Engineer: The target is a bacterial flavoprotein domain-containing protein: MLQSKNILLGVSGGIAVYKAAALTSKLVQAGANVRVIMTESAREFVSPLTFQALSRHEVYVDTFKENNPKVIAHIDVADWADLILVAPATAHTIGKMAGGLADDMLTTTLLASTAPVWVAPAMNVHMYDHPAVKRNIRTLYEDGYRFIEPSEGYLACGYITLKRAIRRA

The starting nanobody, numbered sequentially, is: EVQLVESGGGQVETGGSLRLSCQASGSLSGIFFLAWFRQRPGKEREFVATILNEEGLPTYGSSVKGRFTISRDNAKSTVYLQMNSLKPEDTAVYYCYAESPGSHSWGQGTQVTVSS

The predicted pose of the binder on its target:
Amino acid sequence: MLQSKNILLGVSGGIAVYKAAALTSKLVQAGANVRVIMTESAREFVSPLTFQALSRHEVYVDTFKENNPKVIAHIDVADWADLILVAPATAHTIGKMAGGLADDMLTTTLLASTAPVWVAPAMNVHMYDHPAVKRNIRTLYEDGYRFIEPSEGYLACGYITLKRAIRRA
Amino acid sequence: EVQLVESGGGQVETGGSLRLSCQASGSLSGIFFLAWFRQRPGKEREFVATILNEEGLPTYGSSVKGRFTISRDNAKSTVYLQMNSLKPEDTAVYYCYAESPGSHSWGQGTQVTVSS
Repeated sequence: MLQSKNILLGVSGGIAVYKAAALTSKLVQAGANVRVIMTESAREFVSPLTFQALSRHEVYVDTFKENNPKVIAHIDVADWADLILVAPATAHTIGKMAGGLADDMLTTTLLASTAPVWVAPAMNVHMYDHPAVKRNIRTLYEDGYRFIEPSEGYLACGYITLKRAIRRA
Repeated sequence: EVQLVESGGGQVETGGSLRLSCQASGSLSGIFFLAWFRQRPGKEREFVATILNEEGLPTYGSSVKGRFTISRDNAKSTVYLQMNSLKPEDTAVYYCYAESPGSHSWGQGTQVTVSS
């Protein structure tokens, strides 16, 4: 099912970041190859070491080091992925995605990839219902992104949704 | 900030076994990631084993899979690493690591020496 599938997990900031660690573990135990990109804000909530240990691969973080070929790195990981999941996806990250911004490793990789992209929003209900956020989510849906409903069962729902997405492709 | 204290290190012959303990200063509740890392002489600190709080499913580094077992005892606020079939390459300082949202802690380390 998920055996040998290449899954890229984009982790944006918010208190739900720790749940992405459990998701990473479930995906790896199901036989998937998982690589993780963390936004700068996500690192405030969970250390990259946690995702590195769980995925057994180094974590991609946004660095502007002098000798880092950013274009090559994000193109390589974009071509590697069979499926991309952005979880958790903050209102900020969703807005950047809807606007086509590419100001960090995650958004740059998303623009470079042709893989199916699933988005798991994580924000309070007032933010989720805000007209600007609804507009951005609609834009992404129209652009071909798929969404995992925000819920307390987001971990289990996300795992099942990814299994179905990979089976269909 | 939770404090972590490792114990159980020592010297053992090749093929032997040791059990490491990591005692937390408070409840393990709120800690979503518990892990052992090690630093071999002249090497960078490397991942050994982890056990997630909610799932309880362990994950191991490739060099120790099948030989090491991580477990936890929430009542004692303790994480264990059972190390079997030890090799000289397992000689290292072993560190306990705990992470909660927005915070993390390392233990002081415990030395394991495996003689040939």

Every structure and change in binding here is computed, not measured.

Assume G102R were introduced in the binder's CDR3, where glycine makes a backbone hydrogen bond with target F45. Is binding predicted to drop?

Analyst: No, it's predicted to stay about level. Arginine keeps the bond, which needs no particular side chain, and also leans on F45 without evident benefit. The starting design remains the template for further mutants.

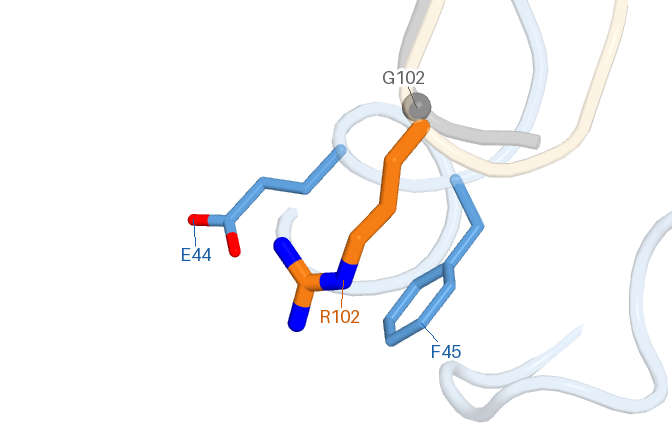
G102R beside target E44 and F45, with the old side chain gray, the new one orange and target residues blue. Throughout, dashed lines are the polar contacts of just the one model drawn; some don't hold up in repeat predictions, and the text doesn't count them.

Engineer: Binder P58 grazes target Q29, G102 bonds to F45, and E99 lies against V46 and S47 while hydrogen-bonding to T50 and the S47 backbone. After P58S, E99D and G102S, is the nanobody predicted to bind more or less avidly?

Analyst: Far less avidly, it seems, with no reliable pose. Aspartate may be too short to reach glutamate's partners, though the other mutations could contribute.

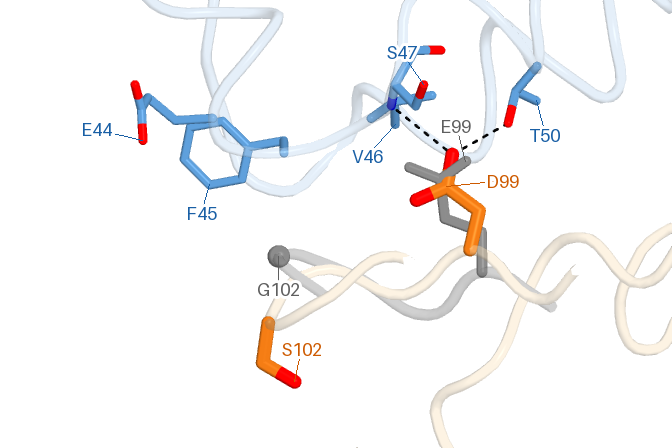
E99D and G102S near target F45, V46, S47 and T50.

Engineer: In CDR1, F32 rests on target Y18 and V46, and F33 on T50, A53 and L54. How would predicted binding shift with F32Y and F33H?

Analyst: It would likely weaken sharply, and no convincing complex emerges. Both mutations bring polar groups to a largely hydrophobic patch, where shedding their water may be costly.

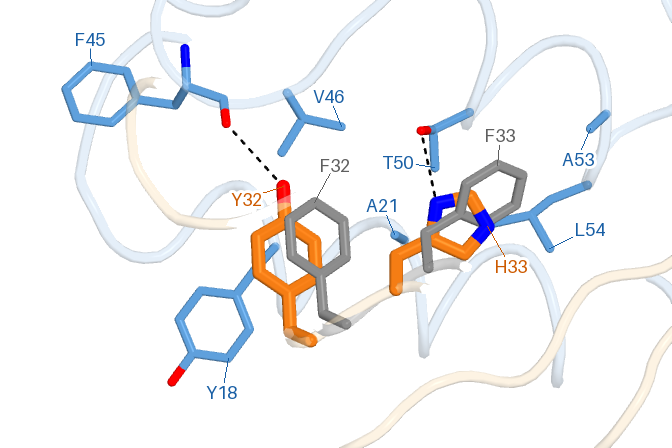
F32Y and F33H with target Y18, V46, T50, A53 and L54.

Engineer: Assume Y97H and P101Y were introduced in CDR3. Y97 brushes target S47 and T50, and P101 brushes Y18 and F45. Is binding predicted to drop?

Analyst: Yes, steeply, leaving the pose uncertain. Tyrosine might crowd position 101, or histidine might suit 97 poorly; this mutant cannot separate the two.

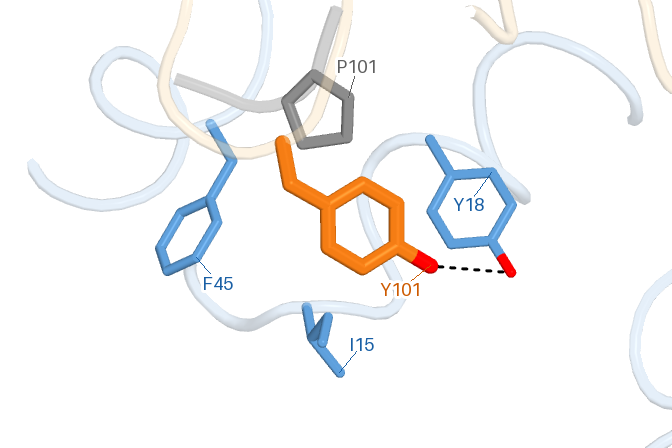
P101Y near target I15, Y18 and F45.

Engineer: After P101I alone, replacing that proline's light touch on target Y18 and F45, is modelled binding more or less avid?

Analyst: More avid, it seems. Isoleucine settles against target I15 and Y18, so its branched hydrocarbon probably covers nonpolar surface that proline leaves open. This mutant becomes the template.

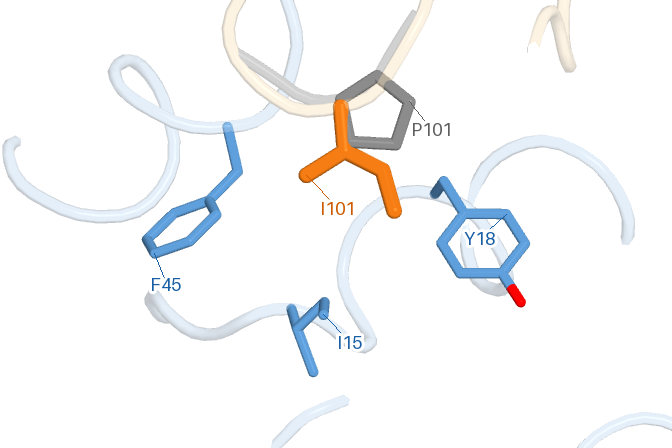
P101I with target I15, Y18 and F45.

Engineer: Binder F33 now sits against target T50 and L54, S100 skims F45, and G102 bonds to the F45 backbone. How would computed binding shift with F33L, S100M and G102R?

Analyst: It would probably strengthen, and all three carry forward. L33 keeps L54, M100 still only skims F45, and R102 adds contact with F45 to the backbone bond. Elsewhere, binder L57 gains target K26, while binder T59 loses a hydrogen bond to Q29. The interface may be settling differently, but no single mutation can take the credit.

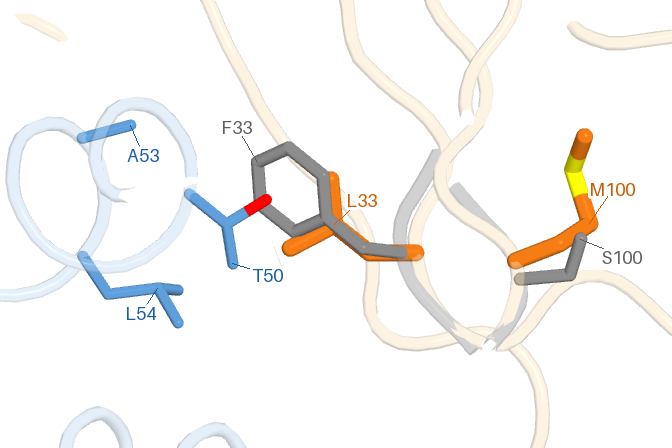
F33L and S100M, with target T50, A53 and L54.

Engineer: Assume L33E, P58T and R102G were introduced. L33 touches target L54, the P58 backbone hydrogen-bonds to Q29, and R102 holds F45. Is binding predicted to drop?

Analyst: Yes, heavily, with no trustworthy pose. Glycine at 102 is tolerated in earlier templates, so I suspect chiefly the charge that E33 brings against the target's hydrophobic L54.

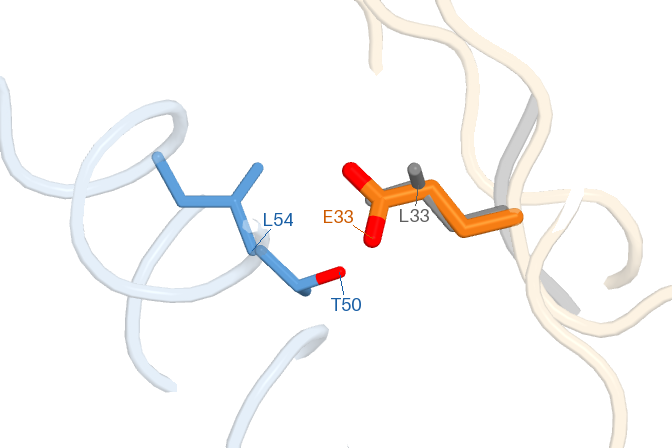
L33E laid onto the template's pose, beside target T50 and L54.

Engineer: In CDR2, E55 grazes target A22, and T59 grazes S25, A53 and L54. Binder Y97 now hydrogen-bonds to S47 and rests on L49. After E55M, T59L and Y97V, is binding expected to be more or less avid?

Analyst: Much less avid, it seems, and the binder finds no dependable placement. Valine has neither tyrosine's hydroxyl nor its reach, a plausible cause, though the CDR2 mutations may also matter.

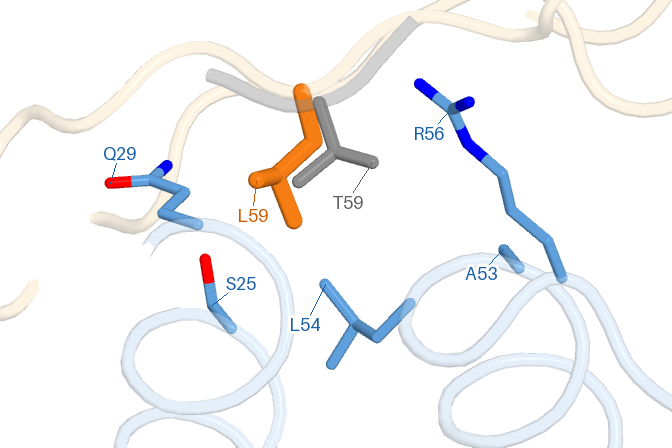
T59L laid onto the template's pose, among target S25, Q29, A53, L54 and R56.

Engineer: Neither L28 nor L34 in CDR1 makes lasting contact with the target. How would predicted binding shift with L28T and L34T?

Analyst: It would probably strengthen, making this mutant the template. Neither threonine steadily touches the target, so contacts don't explain the gain. Perhaps they alter how the loop presents F32 and L33.

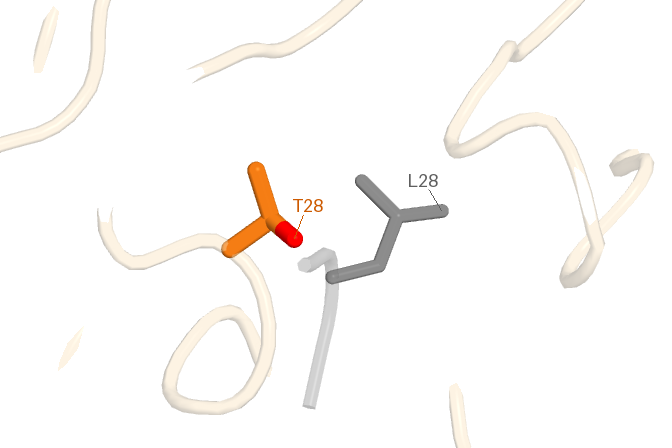
L28T, with no target residue close enough to be drawn.

Engineer: Assume G30R and P58T were introduced. G30 has no stable target contact, and P58 bonds through its backbone to target Q29. Is binding predicted to drop?

Analyst: No, it's predicted to stay about level. R30 stays off the interface, T58 keeps the bond, and binder L57 picks up target S25. The template is unchanged.

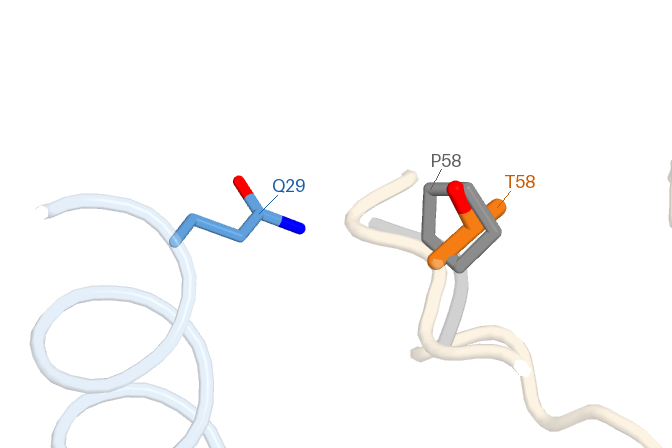
P58T beside target Q29.

Engineer: After P58T alone, at that same backbone link to target Q29, is computed binding more or less avid?

Analyst: Apparently neither; it looks unchanged. The bond survives and binder L57 again reaches target S25. Threonine can presumably offer the same backbone contact as proline, which stays in the template.

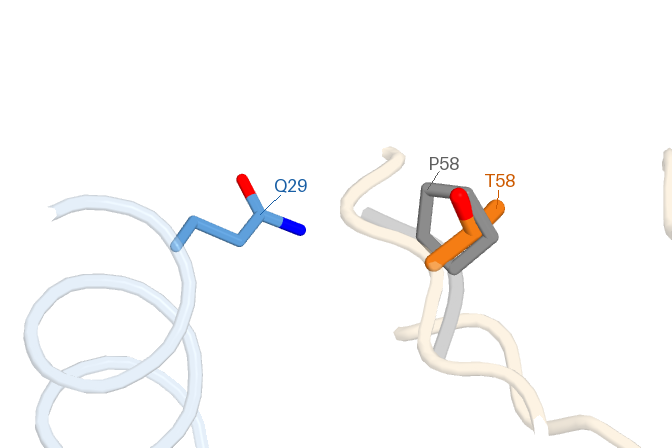
P58T with target Q29.

Engineer: Binder L33 contacts target L54, and L57 lies along K26 and Q29. How would modelled binding shift with L33N and L57H?

Analyst: It would likely weaken. N33 leaves L54 and merely brushes T50, while H57 keeps Q29 but loses K26. Binder E55 also loses its hold on target A22, and the hydrogen bonds from P58 to Q29 and Y97 to S47 disappear. Replacing the leucines with polar residues may loosen the wider interface.

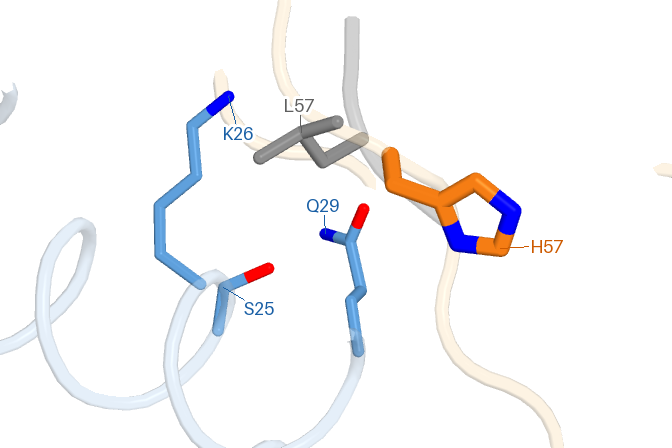
L57H near target S25, K26 and Q29.

Engineer: Assume F32L and L52M were introduced. F32 spans target Y18 and V46, and L52 in CDR2 covers A21 and A22. Is binding predicted to drop?

Analyst: Yes, sharply. L32 keeps Y18 but loses V46, while M52 keeps both alanines and adds L54. Binder E55 slips off target A22, I101 slips off Y18, and E99 loses a hydrogen bond to S47. Leucine may be too small to replace the bridging ring, though methionine's role is unresolved.

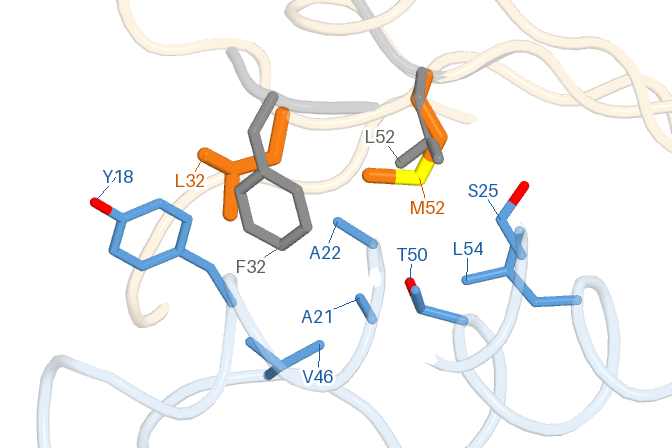
L52M and F32L among target Y18, A21, A22, V46 and L54.

Engineer: After G30R alone, where glycine has no steady partner on the target, is binding expected to be more or less avid?

Analyst: Apparently neither. Arginine finds no lasting partner either, so its charge probably just faces solvent. The template keeps glycine.

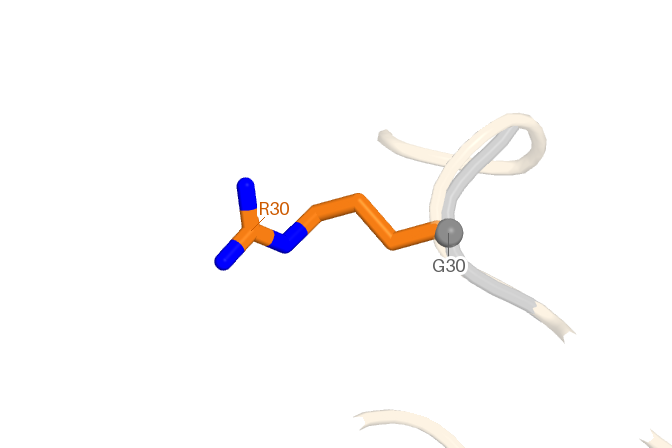
G30R, with no target residue near enough to appear.

Engineer: Binder F32 meets target Y18 and V46, T59 now rests against L54 and R56, and I101 against I15 and Y18. How would predicted binding shift with F32I, T59L and I101W?

Analyst: It would likely weaken greatly, and no credible pose remains. Isoleucine removes the ring at 32, while tryptophan may overfill the space at 101. T59L appears in an earlier steep decline too, so all three are suspect.

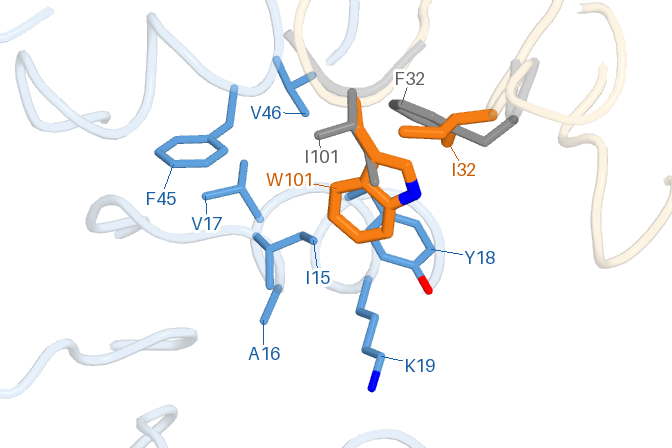
I101W and F32I laid onto the template's pose, near target I15, Y18, F45 and V46.

Engineer: Assume T59S, I101Y and H104Y were introduced. T59 contacts target L54 and R56, I101 contacts I15 and Y18, and H104 in CDR3 grazes S47. Is binding predicted to drop?

Analyst: Yes, severely, again without a reliable complex. Every mutant with an aromatic at 101 fares badly, suggesting limited room, although each carries other mutations.

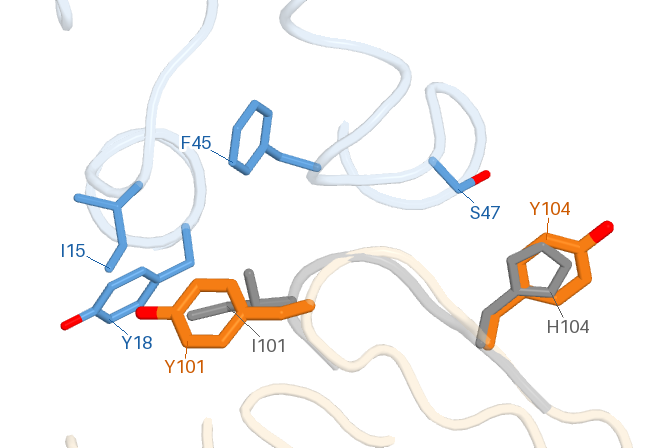
I101Y and H104Y near target I15, Y18, F45 and S47.

Engineer: Binder L57 lies along target K26 and Q29, and R102 leans on F45 and bonds to its backbone. After L57S and R102V, is modelled binding more or less avid?

Analyst: Far less avid, it seems. V102 preserves both interactions with F45, but S57 only skims S25 and Q29. Binder E55 loses target A22, and E99 loses a hydrogen bond to S47. That points toward position 57, where serine is probably too small to cover the hydrocarbon stems of target K26 and Q29, though it isn't tested alone.

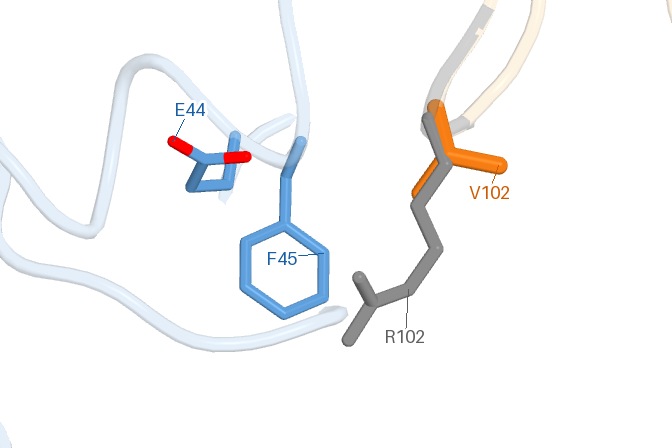
R102V beside target E44 and F45.

Engineer: Binder L33 touches target L54, L52 covers A21 and A22, and Y97 rests on L49 while bonding to S47. How would computed binding shift with L33T, L52M and Y97H?

Analyst: It would likely weaken. T33 gives up L54 and just grazes T50, while H97 loses the S47 bond and only brushes L49 and T50. M52 adds L54 to the alanines, but binder E55 loses target A22. Shorter side chains at 33 and 97 plausibly cost more than methionine can recover.

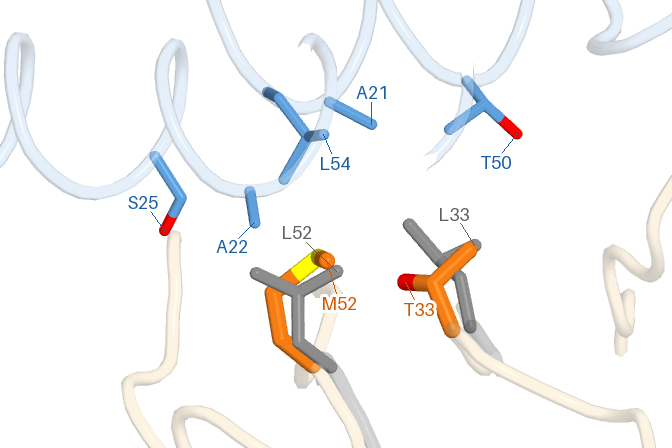
L52M and L33T with target A21, A22, T50 and L54.

Engineer: Which design comes out best overall?

Analyst: The template carrying L28T, F33L, L34T, S100M, P101I and G102R, which has a confidently modelled interface and is predicted to bind far better than the start: EVQLVESGGGQVETGGSLRLSCQASGSTSGIFLTAWFRQRPGKEREFVATILNEEGLPTYGSSVKGRFTISRDNAKSTVYLQMNSLKPEDTAVYYCYAEMIRSHSWGQGTQVTVSS

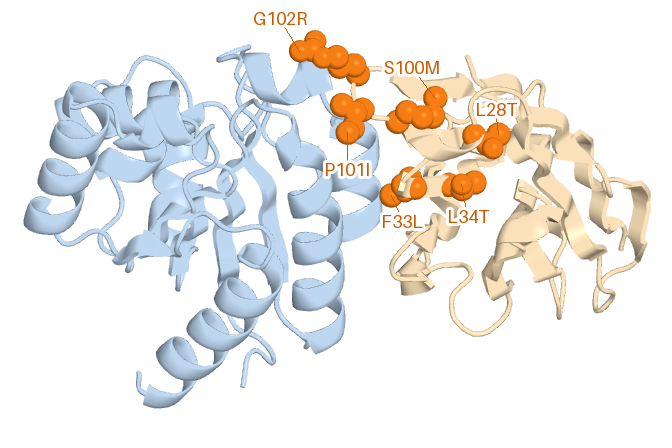
The whole final complex, with the target pale blue, the binder pale orange and side chains that differ from the start as orange spheres.

Engineer: What does this target want from a binder?

Analyst: The predictions favor hydrophobic side chains fitted to its helices. The clearest case is isoleucine at binder position 101, against target I15 and Y18. They also favor F32 bridging target Y18 and V46, L33 on L54, L52 over A21 and A22, and L57 along K26 and Q29. Framework F37 and W106 cover target L49, and F47 covers A53, though none of these is varied.

The favored polar anchors are binder E99, long enough to hydrogen-bond to target S47 and T50, and Y97, which bonds to S47 and rests on L49. Binder T59 sits against target L54 and R56. Positions 58 and 102 hydrogen-bond through their backbones and allow some variation, while the threonine pair at 28 and 34 appears to help indirectly.

The predictions argue against polar or charged residues at 33, small or polar ones at 57, aromatics at 101, shortening 97 or 99, and replacing F32 or T59. Those cautions come from combined mutations, so each is an inference about the individual position.